# Shaping an antibody Fv against a Gemella response regulatory domain-containing protein

Target sequence: MKTVLIVDDSSYYRSRGAEVVSRAGYEYYFAENGEQAVRMYRRIKPDFVTMDICMPIMDGLEATKEICTKFPGAKVLICSSVGHVPVYKRQAFANGACGVLPKEYDLDDLEFAISEIEIMNEEGVTQKS

Starting heavy and light chains, each numbered sequentially: VH: QVQLVQSGAEVKKPGASVKVSCKASGYTFTTGLLHWVRQAPGQGLEWMGYIVPGSGSTSYHQNFKDRVTMTRDTSISTAYMELSRLRSDDTAVYYCARKLFDPESEELTMIWGQGTTVTVSS VL: DIVMSQSPSSLSASVGDRVTITCKSSQSFGGGEIRPNRLAWYQQKPGKSPKLLIYWVDDRASGVPDRFSGSGSGTDFTLTISSLQPEDFATYYCQQSYKGYTFGQGTKLEIK

The predicted pose of the binder on its target:
């Protein structure tokens, strides 16, 4: 079963994300802040992460950098309601993020983002069934 | 409080079908997976499959693929497992179950239904 | 399908004993590059629903005493009970959830 770590300090957005990723066929787990996200990534080793950028203790950009540095190959999708500003997007990719989602993403948004990640992985992966 | 409450015991004849219900409460029914697991008398646990209540998508173990159908009704937060062409070795307790993860405690919880006894006899 | 094989099928032990139960998967969970940690242990007493003990190889579920511990990697996994208590006589199952979901056949732990 494929898994996702949903990182958001809002129970509303965590629950909303859980509903969307479940419909996409993913099992989910939660983290409430960036520091917890790094700890939980090590424990879960999820197939990808959805990461809110504005959180207490450690922000999502900092958490993204730490995860992607400590765990090469980590797939982090940045979520933001106001982070469409190009500078935040550039910083996310510089920190190792592999995509961006709107804060209120729906199933179509998620499936598109995942398909882009899978295309990049297929170029690097030669395994066939 | 998160609960899974199953339908009552059933007695069936070989060749019939049985449909077991599992009503969820205390969480958003369309999140996560709902598993079905059975246990014959004196035997081990046997995973049958899961349903994704949010989409209705299913995944069945090969041993049940031809005879099991898992469905749900999101309007009443209820999942169903139907097993057809029953035989005596389908006599078992049938469970629904799901995982829940609490980020505050960082602990996983497993919620099980109380079980539904299905007896298949002539 | 990933087959989970438990050893032993049954054992007898006394209160205070240290007990080890093993679980072996038919294949690695990650094909060499994937780092699977989706292995769980369940306890079940007669007439009751199963109870989660250990998840992700070595994490204890809520309310599970420290005497229960899990370990392992690759294809080989172990549940250890460091000092048996009267309430620990039960059947134990391992389960993988990396590719599909499968249980081991169970290990019955009986009083000696």

Nothing was measured in a laboratory: every structure and outcome here was a computed prediction.

## The heavy CDR-H3 and CDR-H2 loops

The first trial made the replacement heavy F101Y in CDR-H3, where the phenylalanine lay against target Y29 and M40. The variant was flagged as probably binding far more loosely than the parent sequence, the best design up to that point. It could not be placed reliably on the target. Tyrosine adds only a hydroxyl, so this hydrophobic patch may have been intolerant of extra length or polarity.

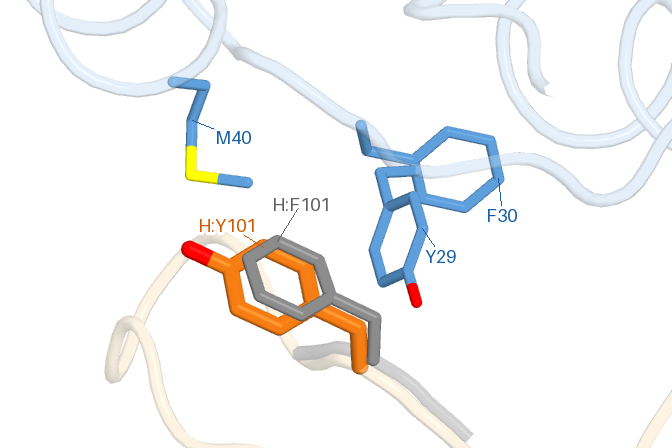
Heavy F101Y beside target Y29, F30 and M40, with the old side chain gray, the new one orange and target residues blue. Throughout, dashed lines are the polar contacts of just the one model drawn; the text goes by what most predictions agree on, which may be fewer bonds.

Heavy K99, in the same loop, formed a salt bridge with target E27. When K99H was modeled, the complex was greatly destabilized, and its geometry became uncertain. Histidine, shorter than lysine and mostly neutral, probably could not sustain the charge pair.

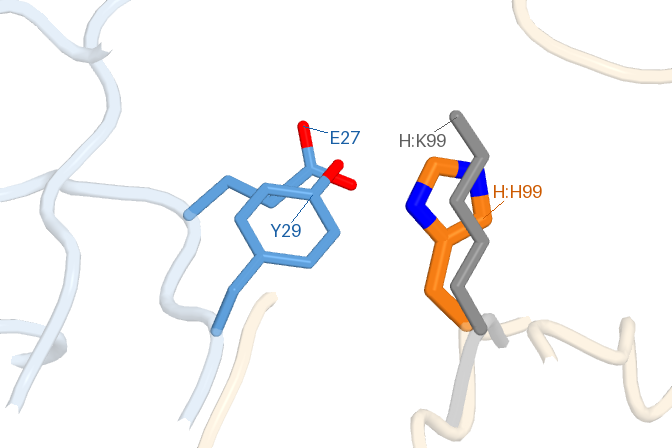
Heavy K99H near target E27 and Y29.

Heavy G54E put an acid in CDR-H2, where glycine had grazed target R23. Given this replacement, the model expected sharply diminished binding. No dependable structure emerged, despite the apparent match of charges. The loop may have needed a backbone shape that glycine adopts most easily.

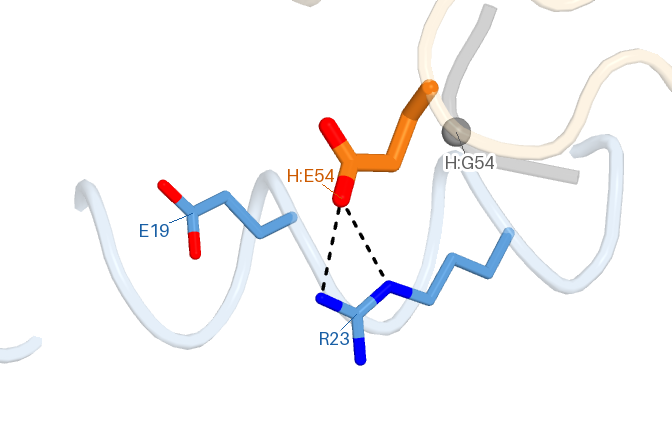
Heavy G54E near target E19 and R23.

## Light and heavy contacts around target M1, Y29 and R43

Light Y55D changed a framework tyrosine that hydrogen-bonded to target R43. Taken alone, this variant was predicted to bind far less tightly than the parent sequence, and its contacts were unresolved. Aspartate can pair with arginine, but it may have been too short to reach.

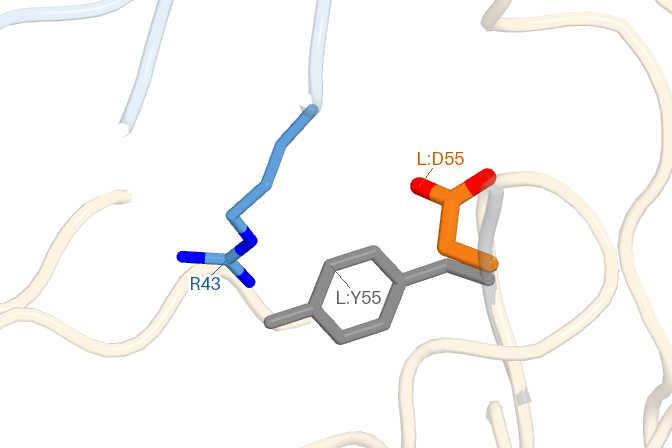
Light Y55D with target R43, overlaid on the parent's pose.

The next trial combined heavy L33S in CDR-H1 with heavy L108F in CDR-H3. The first leucine rested on target M1, while the second brushed target Y29. In the prediction, the pair tended toward much worse binding, with no trustworthy placement. Lost hydrophobic contact at heavy 33 or crowding at heavy 108 could have been responsible.

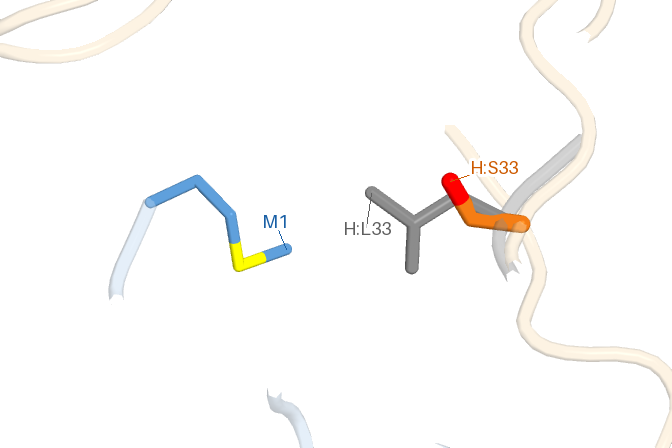
Heavy L33S with target M1, overlaid on the parent's pose.

Heavy F101P exchanged the ring touching target Y29 and M40 for proline. It was expected to lower affinity greatly, and no clear binding mode was found. Proline removes the aromatic surface and constrains the backbone, either of which could have disrupted CDR-H3.

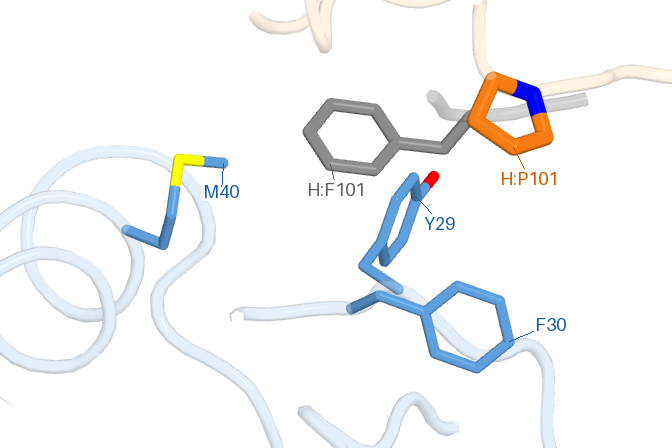
Heavy F101P with target Y29, F30 and M40, overlaid on the parent's pose.

Light R35W altered a CDR-L1 arginine that only skimmed target K45. The model flagged it as probably far looser than the parent sequence and gave no reliable arrangement. So faint an original contact did not explain the loss, although the rigid indole may have been hard to accommodate.

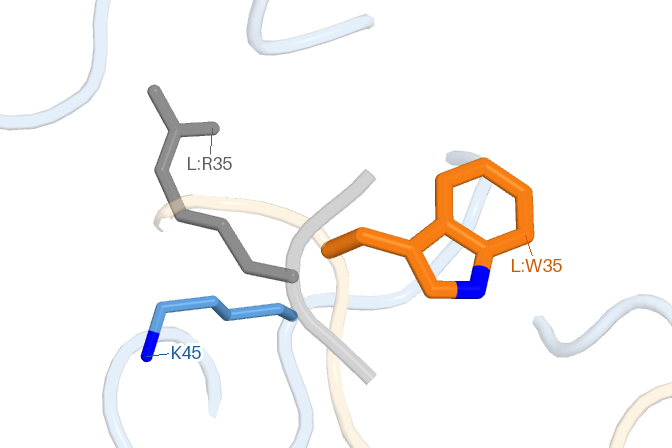
Light R35W near target K45.

Heavy F101A was paired with light Y98F in CDR-L3. The heavy phenylalanine covered target Y29 and M40, and the light tyrosine shared a backbone-to-backbone hydrogen bond with target M1. When both were modeled, the complex was strongly destabilized, leaving the new contacts unknown. A backbone bond does not need tyrosine's hydroxyl, so the alanine was the likelier cause, though neither replacement was isolated.

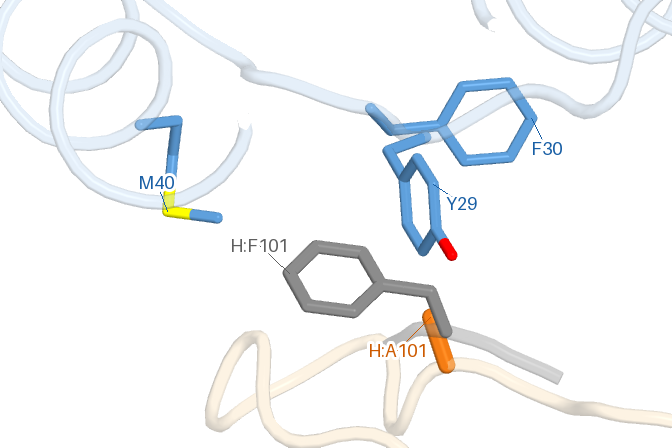
Heavy F101A with target Y29, F30 and M40, overlaid on the parent's pose.

## Heavy loops along the target strand

Heavy L33F was tried with heavy E104K. The leucine touched target M1, and the CDR-H3 glutamate sat close to the like-charged target E32. Given both replacements, the model expected improved binding, and the variant became the parent sequence.

Heavy F33 spread across target M1, G25, Y26 and E27, while heavy K104 formed a salt bridge with target E32. Elsewhere, heavy V52 settled against target S22, and light R35 gained a salt bridge with target D47. Broader packing and turning repulsion into attraction were both plausible contributors, but their shares could not be separated.

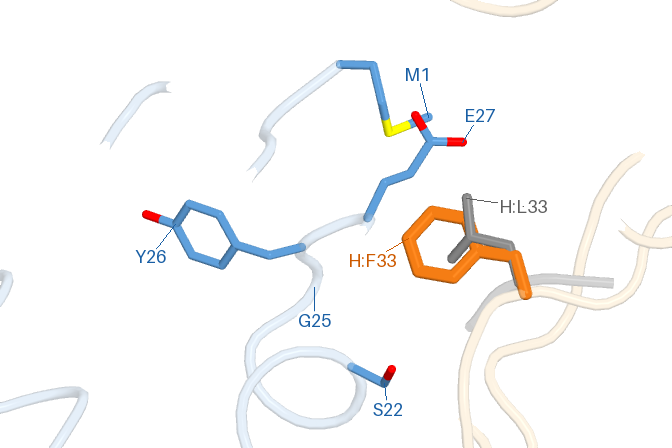
Heavy L33F among target M1, S22, G25, Y26 and E27.

Heavy F101Y was then tested in this background, where the phenylalanine contacted target Y29, F30 and M40. On its own, it was predicted to bind far less tightly than the parent sequence. There was again no credible placement, consistent with a hydroxyl being costly at this patch.

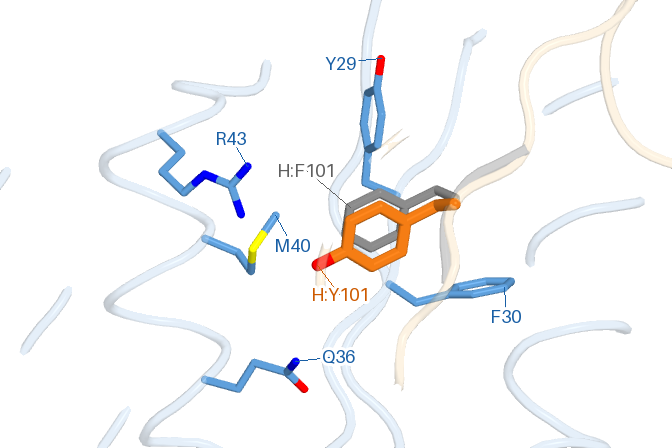
Heavy F101Y with target Y29, F30, Q36, M40 and R43, overlaid on the parent's pose.

Heavy F101S put a small polar residue in place of the ring on the same three target residues. This tended to worsen predicted binding. The antibody adopted a different pose, in which heavy S101 hydrogen-bonded to the backbone of target S115 and, through its own backbone, to that of target M120. The move suggested that the ring had helped anchor the antibody at its original site.

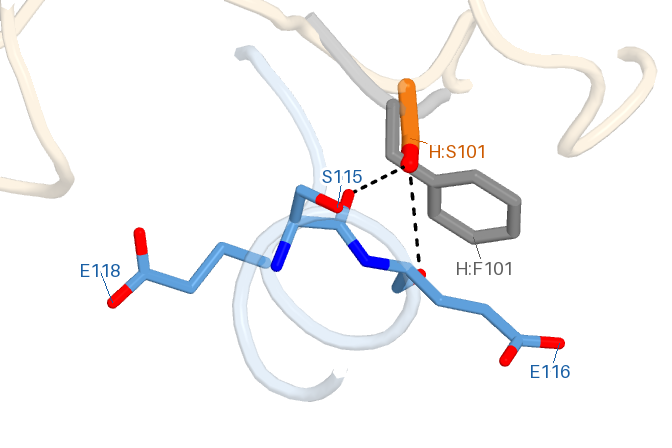
Heavy F101S near target S115, E116 and E118, with the parent overlaid on the variant's pose.

## Contacts with the target helices

Light D59E lengthened a CDR-L2 acid that formed a salt bridge with target R43. It was expected to leave affinity about the same and was not retained. Glutamate made the same bridge, suggesting that either length could present the charge.

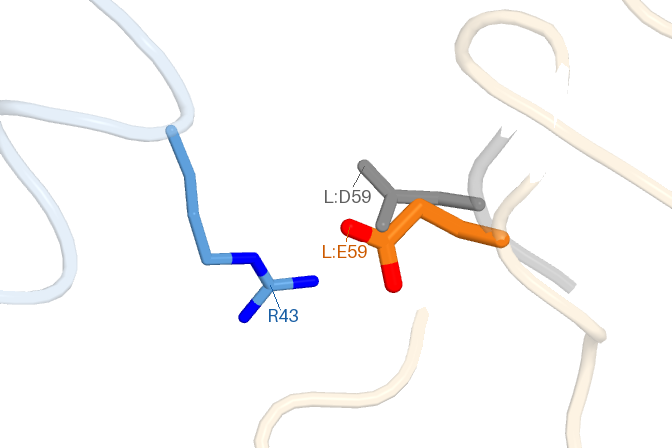
Light D59E beside target R43.

Heavy G32T and F33L changed adjacent CDR-H1 residues. The glycine backbone hydrogen-bonded to target S22, and the phenylalanine spanned target M1, G25, Y26 and E27. The pair was flagged as probably binding far more loosely than the parent sequence in the model.

Heavy T32 scarcely reached target S22 and Y28, and heavy L33 kept only target M1 and E27. Heavy T31 gained backbone hydrogen bonds to target S22 and Y28 but left target A18. Heavy T28 also lost contact with target E19, and heavy R98 lost its hydrogen bond to target Y28. The branched threonine may have shifted the loop while leucine reduced its packing.

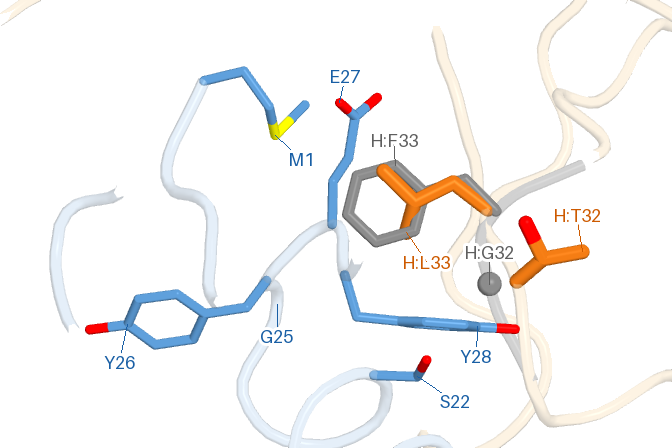
Heavy G32T and F33L among target M1, S22, G25, Y26, E27 and Y28.

Heavy S55 in CDR-H2 leaned on target R23. When S55G was modeled, the complex was stabilized, and the replacement joined the parent sequence. Glycine made only glancing contact with that arginine. Light R38 regained a hydrogen bond to the backbone of target I44, while heavy T28 parted from target E19. The local contacts did not explain the gain, though a more pliable loop may have let the antibody seat better.

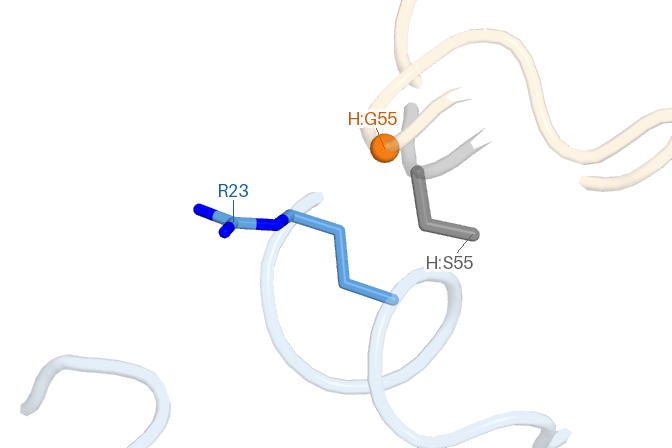
Heavy S55G beside target R23.

## The hydrophobic center and the rim

Heavy F101Y was applied to the updated parent sequence, whose phenylalanine still met target Y29, F30 and M40. Given the tyrosine, the model expected diminished binding. The ring kept all three partners this time, but heavy E106 lost its packing against target M40, as did light P36 against target I44. Making room for the hydroxyl may have disturbed the surrounding fit.

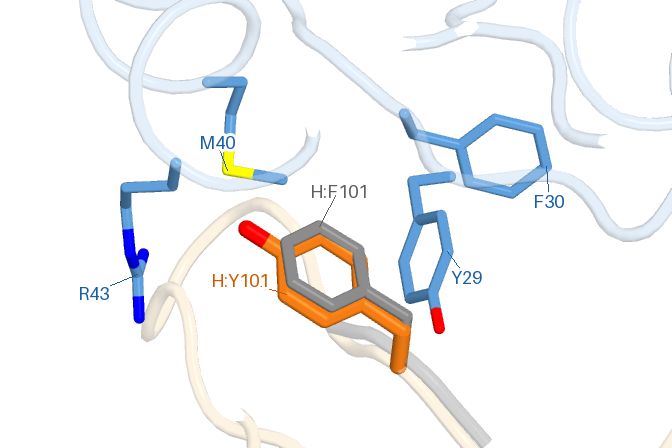
Heavy F101Y among target Y29, F30, M40 and R43.

Light R35G removed the CDR-L1 side chain that formed a salt bridge with target D47. Taken alone, this variant was predicted to bind more tightly than the parent sequence and was carried forward. Glycine gave up the bridge and just grazed target K45. Together with the tryptophan result, this suggested that small size or backbone freedom mattered more here than a peripheral charge pair.

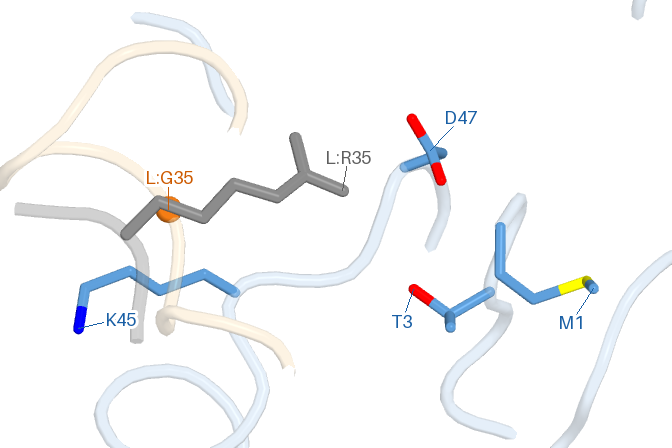
Light R35G near target M1, T3, K45 and D47.

Heavy V52Q replaced a CDR-H2 valine resting on target S22. It tended to leave predicted binding alone and was not kept. Glutamine touched target S22 and R23, and heavy F33 also reached target S22. The added contact may have been offset by the cost of restraining a longer, polar side chain.

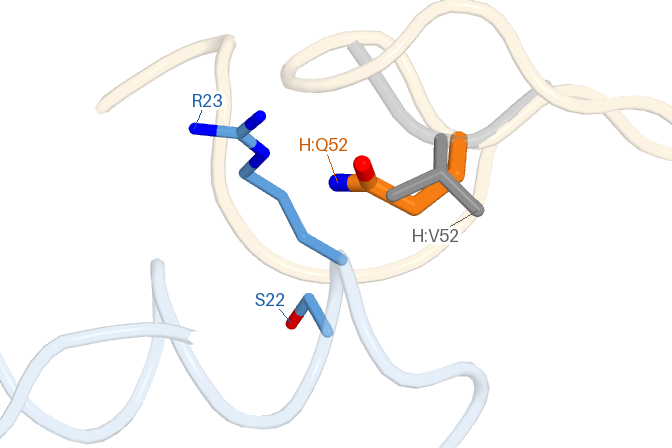
Heavy V52Q beside target S22 and R23.

## The whole interface

The best design carried heavy L33F, S55G and E104K with light R35G, and was predicted to bind far better than the starting antibody.

Final sequence: VH: QVQLVQSGAEVKKPGASVKVSCKASGYTFTTGFLHWVRQAPGQGLEWMGYIVPGGGSTSYHQNFKDRVTMTRDTSISTAYMELSRLRSDDTAVYYCARKLFDPKSEELTMIWGQGTTVTVSS VL: DIVMSQSPSSLSASVGDRVTITCKSSQSFGGGEIGPNRLAWYQQKPGKSPKLLIYWVDDRASGVPDRFSGSGSGTDFTLTISSLQPEDFATYYCQQSYKGYTFGQGTKLEIK

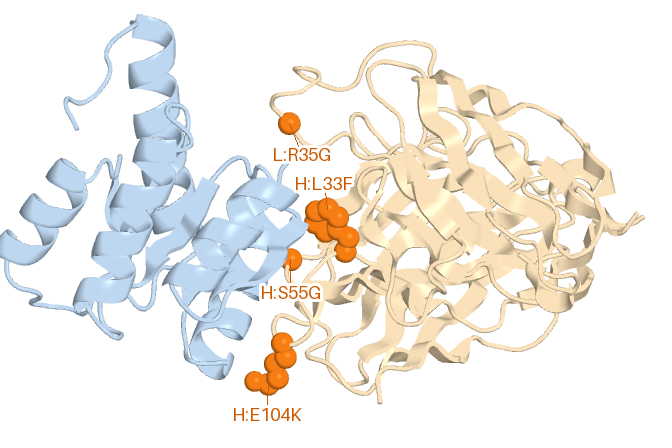
The final complex, with the target pale blue, the binder pale orange and side chains that differ from the start as orange spheres.

The predictions favored phenylalanine at heavy 101, against target Y29, F30 and M40, over every alternative tried. Around it they favored complementary charges: lysine at heavy 99 for target E27, and either acid at light 59 for target R43, which light Y55 also engaged. Phenylalanine at heavy 33 and lysine at heavy 104, opposite target E32, were favored as a pair. Heavy E106 bridged target R39 and R43, and light W56 lay against target Y29, R43 and I44, though neither was varied.

At the rim, the predictions preferred glycine at heavy 54, heavy 55 and light 35. They argued against adding a hydroxyl to the heavy 101 ring or removing that ring, and against histidine at heavy 99, aspartate at light 55, glutamate at heavy 54 and tryptophan at light 35. Threonine at heavy 32 together with leucine at heavy 33 was also disfavored. Overall, they favored an aromatic center, matched charges around it and small, flexible residues at the edges.